The surface that this nanobody covers is built mostly from beta strands and neighbouring loops, with aromatic side chains lying among acidic ones. It belongs to the target, an Imm1 family immunity protein from Actinomyces. All the structures and binding outcomes here come from computation, and none has been measured.

Target sequence: MTERKDADMSAKHTVSWDDESGGHDSTESVDTIDLLIRKLNGLSRNCVMIFDDPQTIGVGGGENGKVIVYRTEDGATFYNLIGDQKADGTTELFACGQPGEFPDRTIVDIGIAALAVREFLSGKPSSFVWEMDE

Starting nanobody: EVQLLESGGGEVQPGGSLRLSCAASGFTISYYWMSWYRQAPGKQREWVSTISTSGRIYYAESVKGRFTISRDNAKNTLYLQMSSLRAEDTAVYYCARDLGRGSRFPEGDIDVWGQGTLVTVKP

Structure prediction before any mutation:
Amino acid sequence: MTERKDADMSAKHTVSWDDESGGHDSTESVDTIDLLIRKLNGLSRNCVMIFDDPQTIGVGGGENGKVIVYRTEDGATFYNLIGDQKADGTTELFACGQPGEFPDRTIVDIGIAALAVREFLSGKPSSFVWEMDE
Amino acid sequence: EVQLLESGGGEVQPGGSLRLSCAASGFTISYYWMSWYRQAPGKQREWVSTISTSGRIYYAESVKGRFTISRDNAKNTLYLQMSSLRAEDTAVYYCARDLGRGSRFPEGDIDVWGQGTLVTVKP
């Protein structure tokens, strides 16, 4: 059975997310997912993962309002949301339960991440830049 | 040849302390992200703690406040000071040279593993 995602704002998605009491799995609307992303703080709330078969999309971080956004179909090939394409530095972020050093061009503000995820879940063609990661 | 050799494991009572050491050879420890992982019987290897090249330190929530990672650059050695040990801390502990690319991989992104040292916390 095929659904038109771009027309169904009531659609729900399986998500994994964390807060002060630990990790959670739930089924949430796009609007609730947006709120979960906007609550990221890089501490107790450092990951939101959305399972939209065959894609998984993850938003990690939140320290100083900065996150990474990635998607993958197979857990091996990853695509990163790109913010400032010309940034050439790196920043340490604590994201999805572990620290990493991330290219600054893949680091975006939480608000941008929330918009990118909402657009992705709508099924519309992306207005954001995504790059494959090795 | 790049190698990591852990030591300091052993048997301890609940609430006790141990200090693990990881002697590195073939590279300079301060130029790399360095991590501790552990693997309990029948479970997947899990991340414990990391010290980055900038010296920033991170801990898994389950060990925060009880474990302290450190390094001694003169001895080229990484340490894990464990206190307030619990039965659930029983595991083989591994030192790891971390590529620093984060959690997009369940076991981290590690290019060199030590052989491990067993820590047993009595029930």
């Amino acid at each position: 059975m095929t659904e038109r995602k771009d027309a169904d704002m009531s659609a729900k998605h399986t998500v994994s997310w964390d807060d002060e009491s630990g990790g959670h799995d739930s089924t949430e609307s796009v609007d609730t997912i947006d709120l979960l992303i906007r609550k990221l703080n890089g501490l107790s709330r450092n990951c939101v993962m959305i399972f939209d078969d065959p894609q998984t999309i993850g938003v990690g971080g939140g320290e100083n309002g900065k996150v990474i956004v990635y998607r993958t179909e197979d857990g091996a090939t990853f695509y990163n949301l790109i913010g400032d394409q010309k940034a050439d530095g790196t920043t340490e972020l604590f994201a999805c339960g572990q620290p990493g050093e991330f290219p600054d061009r893949t680091i975006v503000d939480i608000g941008i991440a929330a918009l990118a995820v909402r657009e992705f879940l709508s099924g519309k063609p992306s207005s954001f830049v995504w790059e494959m990661d090795e | 040849e790049v190698q990591l050799l852990e030591s300091g494991g052993g048997e301890v009572q609940p609430g006790g302390s141990l200090r693990l050491s990881c002697a590195a050879s073939g590279f300079t420890i301060s130029y790399y992200w360095m991590s501790w992982y552990r693997q309990a019987p029948g479970k997947q290897r899990e991340w414990v703690s990391t010290i980055s090249t900038s010296g920033r330190i991170y801990y898994a929530e389950s060990v925060k406040g009880r474990f302290t990672i450190s390094r001694d650059n003169a001895k080229n050695t990484l340490y894990l000071q464990m206190s307030s040990l619990r039965a659930e801390d029983t595991a083989v502990y591994y030192c790891a040279r971390d590529l620093g690319r984060g959690s997009r991989f369940p076991e981290g992104d590690i290019d060199v593993w030590g052989q491990g040292t067993l820590v047993t916390v009595k029930p």

Numbering runs sequentially along each chain, without an antibody scheme. At the start, binder Trp33 in CDR1 lies against target Glu92 and Pro99 to Glu101. In CDR2, Ser52, Ser54 and Tyr58 hydrogen-bond to target Glu92, while Arg104 in CDR3 pairs with target Asp133. Each design is made from, and compared with, the best so far, called the reference.

The first design, p.Gly108Pro, is a better predicted binder than the start. This CDR3 position only grazes target Gln98 before and after, but binder Gly102 gains a backbone hydrogen bond to target Glu101, and binder Phe105 meets target Tyr70. Proline restricts the backbone, so it may help by shaping the loop. The mutation is kept.

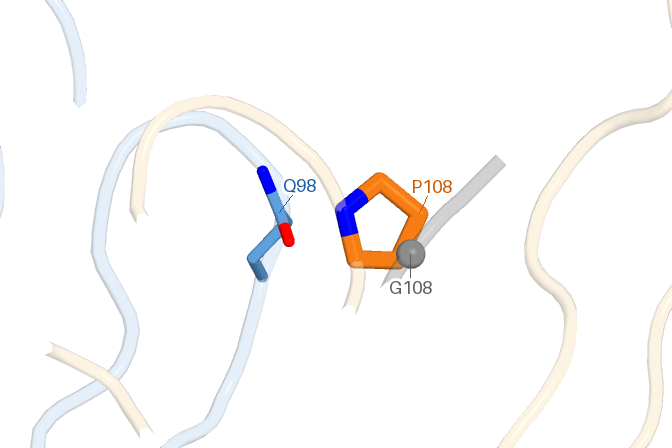
The p.Gly108Pro site beside target Gln98, with the old residue gray, the new one orange and the target blue. Throughout, dashed lines are the polar contacts of just the one model drawn; the text follows the consensus of the predictions, so the two can differ.

With p.Arg104Gly, computed binding goes down. In the current reference, this CDR3 arginine only brushes target Asp133 and Glu134, and glycine makes no lasting contact. So small a loss of contact does not clearly explain the result.

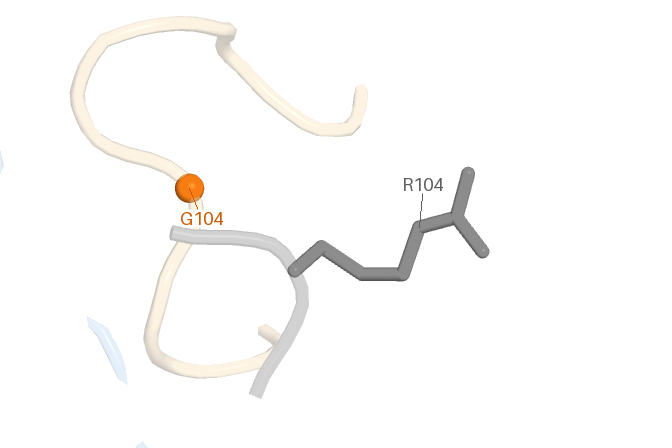
The p.Arg104Gly site, with the old binder overlaid on the new pose.

The combination p.Tyr31Asp/p.Tyr58Trp/p.Phe105Ile is predicted to strengthen binding. Position 31 in CDR1 has no stable target contact either way. Tryptophan at 58 still covers target Phe94 and Pro99, but rests against Glu92 without tyrosine's hydrogen bond. In CDR3, Phe105 occupied a largely hydrophobic target patch of Ile68, Tyr70, Ala95, Cys96, Gln98 and Phe102, whereas isoleucine just reaches target Phe78. These contacts do not account for the gain, and no single mutation can be credited. All three enter the reference.

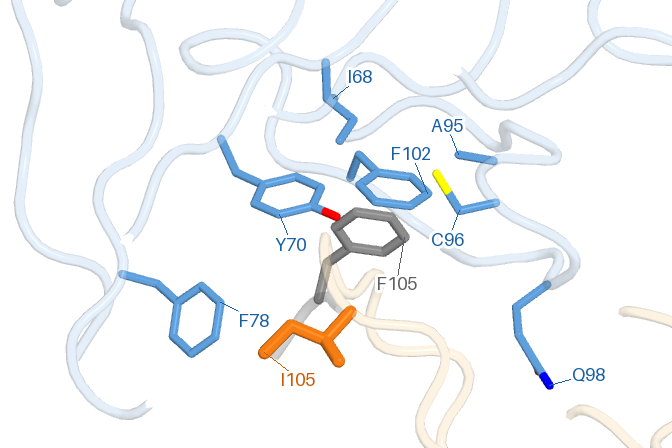
The p.Phe105Ile site with target Ile68, Tyr70, Phe78 and Phe102.

The design p.Ser52Leu/p.Trp58Phe/p.Arg104Gly is predicted to bind more weakly. Leu52 touches target Glu92 and Pro99 but cannot supply serine's hydrogen bond, and Phe58 keeps target Phe94 and Pro99 while losing Glu92. Gly104 trades arginine's salt bridge for backbone hydrogen bonds to target Asn80 and Asp133. Binder Trp33 and Ser54 also release Glu92, so stripping this carboxylate of partners is a plausible cost.

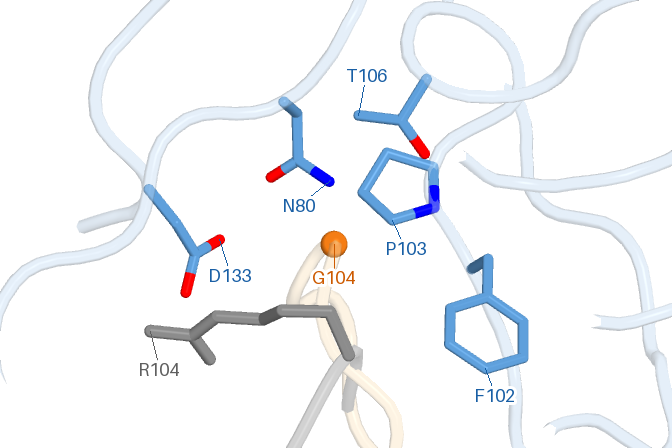
Overlaid poses at p.Arg104Gly, near target Asn80, Phe102 and Asp133.

Computed binding falls sharply with p.Ser54Asn/p.Trp58Val/p.Arg104Tyr. In the reference, Ser54 bonds to target Glu92, Trp58 covers target Phe94 and Pro99, and Arg104 pairs with target Asp133. The variant cannot be placed reliably, so its contacts are unknown. Valine may be too small to replace a ring at 58, though its effect is not isolated.

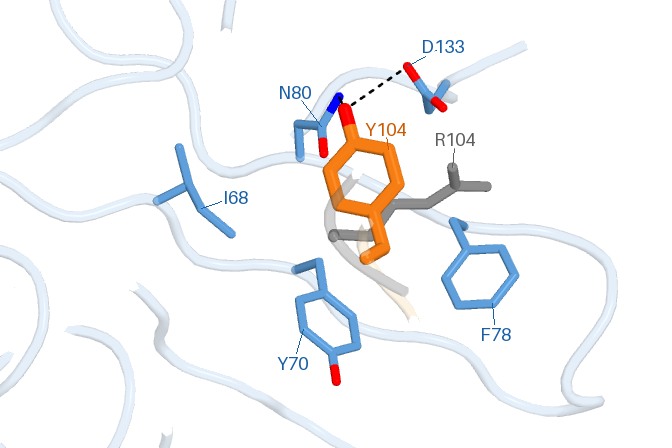
The p.Arg104Tyr site with target Tyr70, Phe78, Asn80 and Asp133.

The design p.Trp58Tyr/p.Gly100Asn/p.Arg104Gly is predicted to bind more tightly. Tyr58 restores the hydrogen bond to target Glu92. Binder position 100, formerly linked to target Glu101 backbone to backbone, now lies against target Gly100 and Glu101 and bonds to the latter's backbone through its side chain. Gly104 gives up target Phe78 and the salt bridge, bonding through its backbone to target Asn80 and Asp133, and binder Pro106 settles against target Ile68 and Tyr70. Glycine at 104 was unfavorable alone, so its value probably depends on the surrounding sequence. This design becomes the reference.

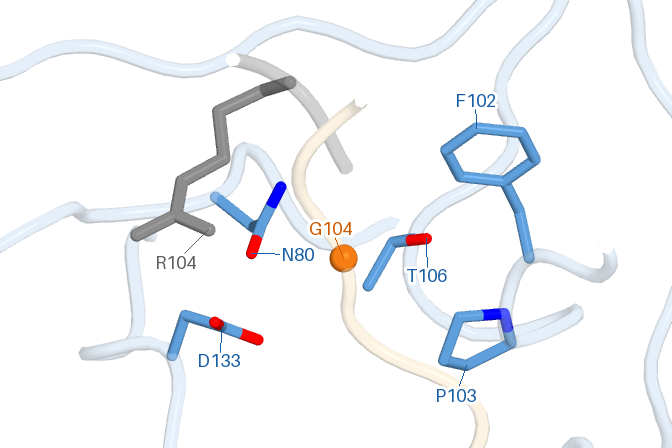
The p.Arg104Gly site near target Asn80, Phe102 and Asp133, with the old binder superposed.

The set p.Ser52Ala/p.Tyr58Phe/p.Asn100Gly gives a poorer predicted binder. Both CDR2 mutations remove a hydroxyl that bonded to target Glu92, although Phe58 stays on target Phe94 and Pro99. Glycine at binder position 100 loses asparagine's hold on target Gly100 and Glu101. The missing hydrogen bonds are a likely cause, but their shares cannot be separated.

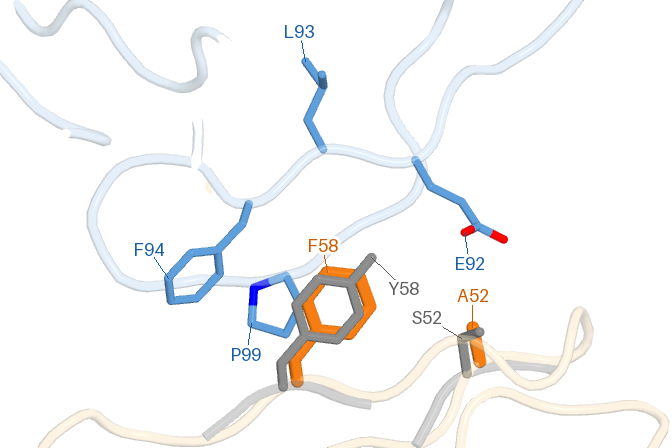
The p.Tyr58Phe and p.Ser52Ala sites with target Glu92, Phe94 and Pro99.

On its own, p.Pro106Arg is predicted to weaken binding greatly. In the reference, this CDR3 proline fills the hydrophobic patch that binder Phe105 once occupied. Arginine merely skims target Gln98, and binder Gly104 loses its bonds to target Asn80 and Asp133. A long, charged side chain appears to suit neither the patch nor the local shape of the loop.

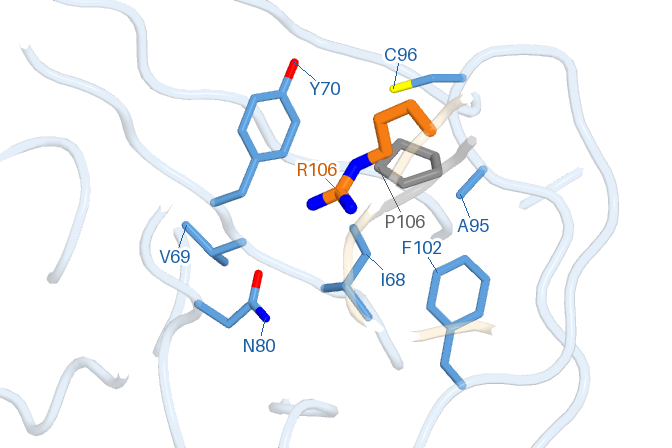
The p.Pro106Arg site with target Ile68, Tyr70, Ala95, Cys96 and Phe102.

With p.Arg56Ser/p.Asp98Ile/p.Gly104Arg, computed binding goes down steeply. Serine at 56 in CDR2 forfeits arginine's salt bridges to target Glu63 and Glu92. In CDR3, position 98 loses a faint contact with target Gln98, and Arg104 regains target Phe78 and the Asp133 salt bridge in place of glycine's backbone bonds. Binder Asn100 also loses its hydrogen bond. Removing a positive charge from beside two glutamates may be part of the penalty.

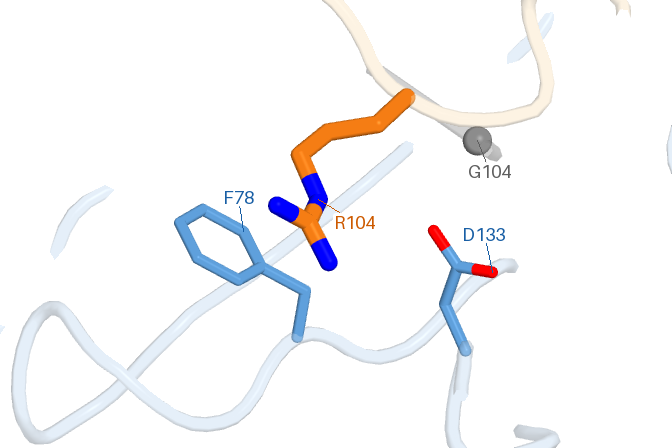
Overlaid poses at p.Gly104Arg, beside target Phe78 and Asp133.

The design p.Trp33Arg/p.Tyr58Leu/p.Pro106Asp is a far poorer predicted binder. It removes the Trp33 and Tyr58 rings from around target Pro99 and puts a charge where proline met the hydrophobic patch. No dependable bound arrangement emerges, so lost packing is an inference from the old contacts alone.

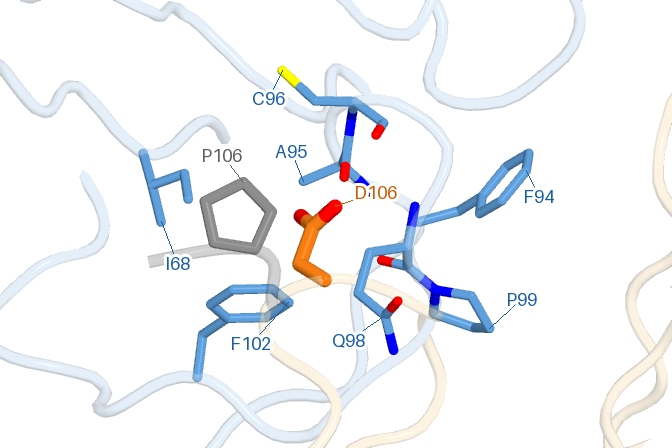
The p.Pro106Asp variant placed on the earlier pose, with target Ile68, Ala95, Cys96 and Phe102.

The single mutation p.Ser52His is predicted to weaken binding severely. Histidine hydrogen-bonds to target Glu92 just as serine does, but the binder shifts: its Arg56 no longer presses against Glu92, and its Pro106 leaves target Gln98. The ring probably needs more room than this site offers, so keeping a hydrogen bond need not preserve the fit.

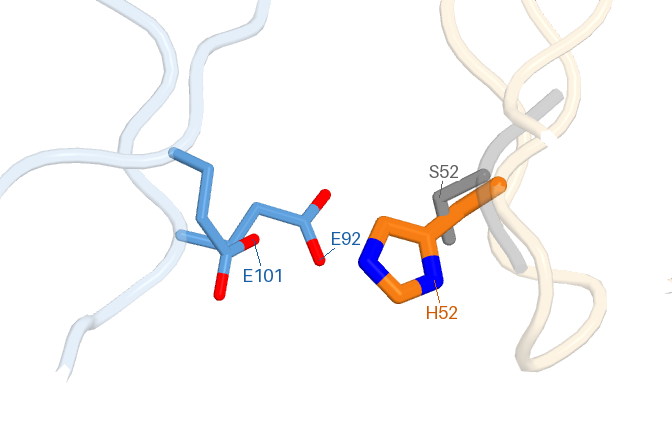
The p.Ser52His site with target Glu92 and Glu101.

For p.Ser52Leu/p.Glu107Asp/p.Pro108Ala, predicted binding is much weaker. Ser52 had bonded to target Glu92, while in CDR3 Glu107 lightly touched target Phe78 and Gln98, and Pro108 rested on Gln98. The new pose is too uncertain to interpret. Extra bulk at 52 and a looser loop at 108 are both possible causes.

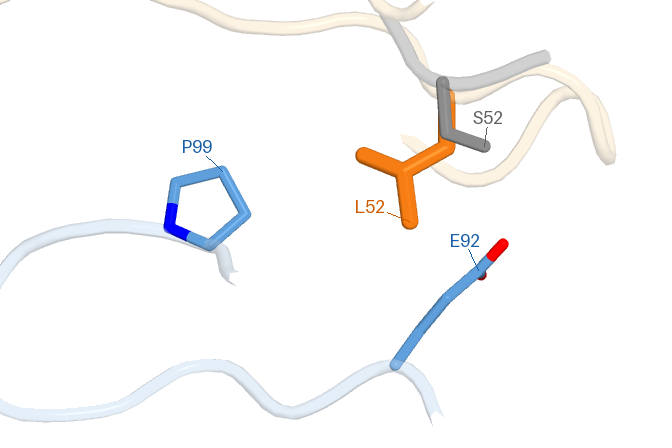
The p.Ser52Leu site with target Glu92 and Pro99.

Computed binding drops far below the reference with p.Trp33Arg/p.Tyr58Val/p.Pro106Gln. The aromatic side chains that met target Glu92 and Pro99 are replaced, and a polar amide succeeds the proline on the hydrophobic patch. With no trustworthy placement for this variant, the loss cannot be assigned among the three loops.

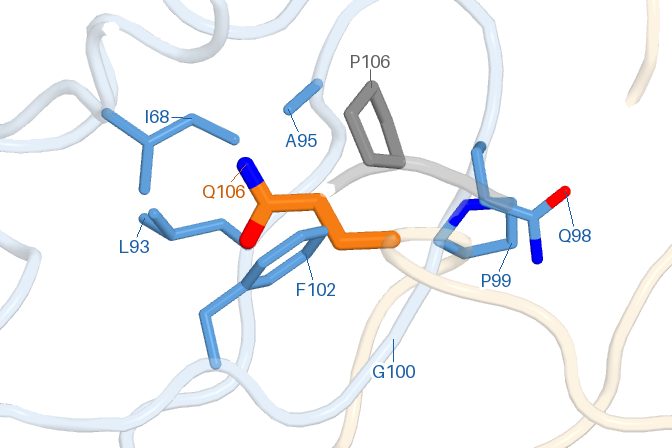
The p.Pro106Gln variant placed on the earlier pose, with target Ile68, Ala95, Gln98 and Phe102.

The design p.Tyr58Phe/p.Asn100Gly/p.Pro106Phe is a poorer predicted binder. Phe58 lacks the bond to target Glu92, and binder Arg56 loses its salt bridge there. Glycine at binder position 100 keeps only a backbone bond to target Glu101. Phe106 covers most of proline's patch, apart from target Gln98. New backbone bonds from binder Arg101 and Gly102 to target Gln98 and Glu101 may offset some of these losses.

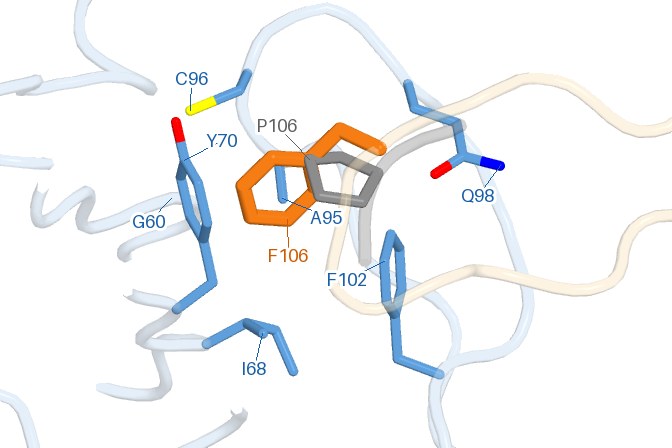
The p.Pro106Phe site with target Ile68, Tyr70, Gln98 and Phe102.

Taken alone, p.Pro106Phe is predicted to weaken binding greatly. The ring again covers most of the patch and extends to target Val59 and Gly60. However, binder Ile105 leaves target Tyr70, and binder Arg56 loses its salt bridge to target Glu92. Proline's compact, rigid shape seems to matter more than added hydrophobic area. The milder loss in the preceding design suggests that the cost depends on accompanying mutations.

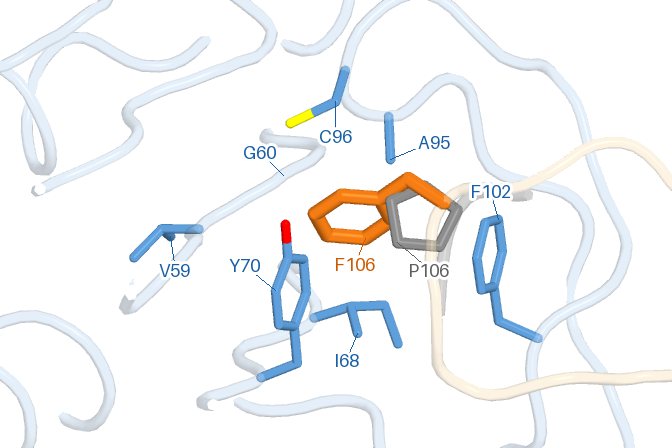
The p.Pro106Phe site with target Val59, Gly60, Ile68 and Tyr70.

The combination p.Ser103Lys/p.Pro106Phe/p.Pro108His is predicted to bind far more weakly. In CDR3, Lys103 loses serine's hydrogen bond to target Asp133. Phe106 moves over to target Met49, Tyr70 and Phe78, leaving target Ile68 and Ala95 to binder Ile105. His108 stays on target Gln98 and adds hydrogen bonds to it and to the Pro99 backbone. These apparently do not repay the rearranged loop and the contacts that binder Arg56 and Tyr58 lose at target Glu92.

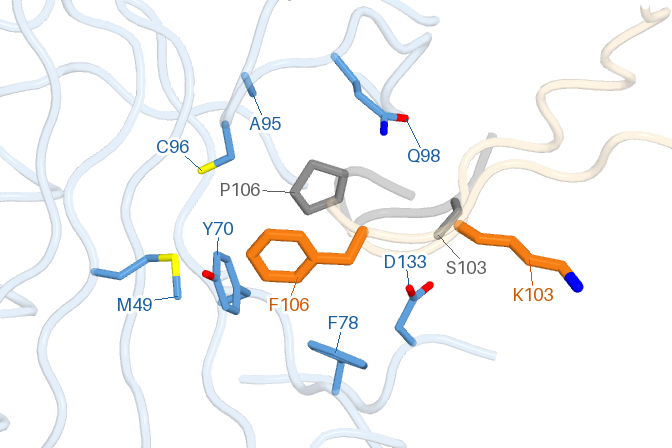
The p.Pro106Phe and p.Ser103Lys sites with target Met49, Tyr70, Phe78 and Asp133.

The best design overall is the reference established by p.Trp58Tyr/p.Gly100Asn/p.Arg104Gly. It differs from the start by p.Tyr31Asp/p.Gly100Asn/p.Arg104Gly/p.Phe105Ile/p.Gly108Pro and is a far better predicted binder, with a confidently modelled interface.

Final nanobody: EVQLLESGGGEVQPGGSLRLSCAASGFTISDYWMSWYRQAPGKQREWVSTISTSGRIYYAESVKGRFTISRDNAKNTLYLQMSSLRAEDTAVYYCARDLNRGSGIPEPDIDVWGQGTLVTVKP

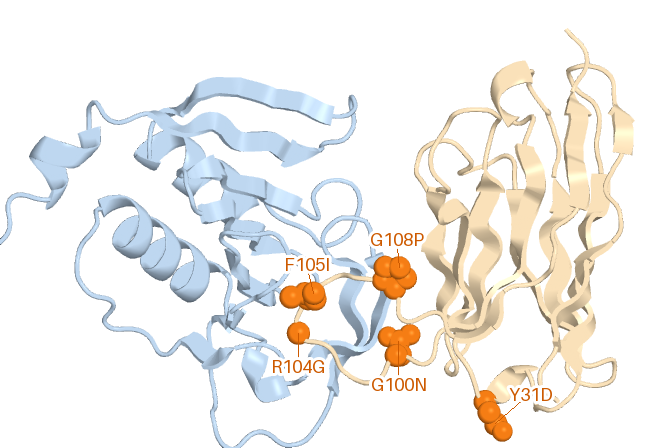
The whole final complex, with the target pale blue, the binder pale orange and side chains that differ from the start as orange spheres.

Around target Glu92 and Pro99, the predictions favor aromatic packing combined with polar partners for the carboxylate. The binder supplies these through Trp33, framework Trp47, a small hydrogen-bonding serine at 52, a positive arginine at 56, and a tyrosine at 58 that offers both ring and hydroxyl.

In CDR3, they favor a compact proline at 106 on the hydrophobic patch, with Ile105 beside it on target Tyr70 and Phe78, and Pro108 on target Gln98. In that setting, binder Asn100 bonds to the backbone of target Glu101, Ser103 to target Asp133, and the Gly104 backbone to target Asn80 and Asp133. The clearest things to avoid are bulk at 52 and a large or charged residue at 106. Designs that drop the rings at 33 or 58, or the charge at 56, are also much poorer predicted binders, although that evidence comes only from combined mutations.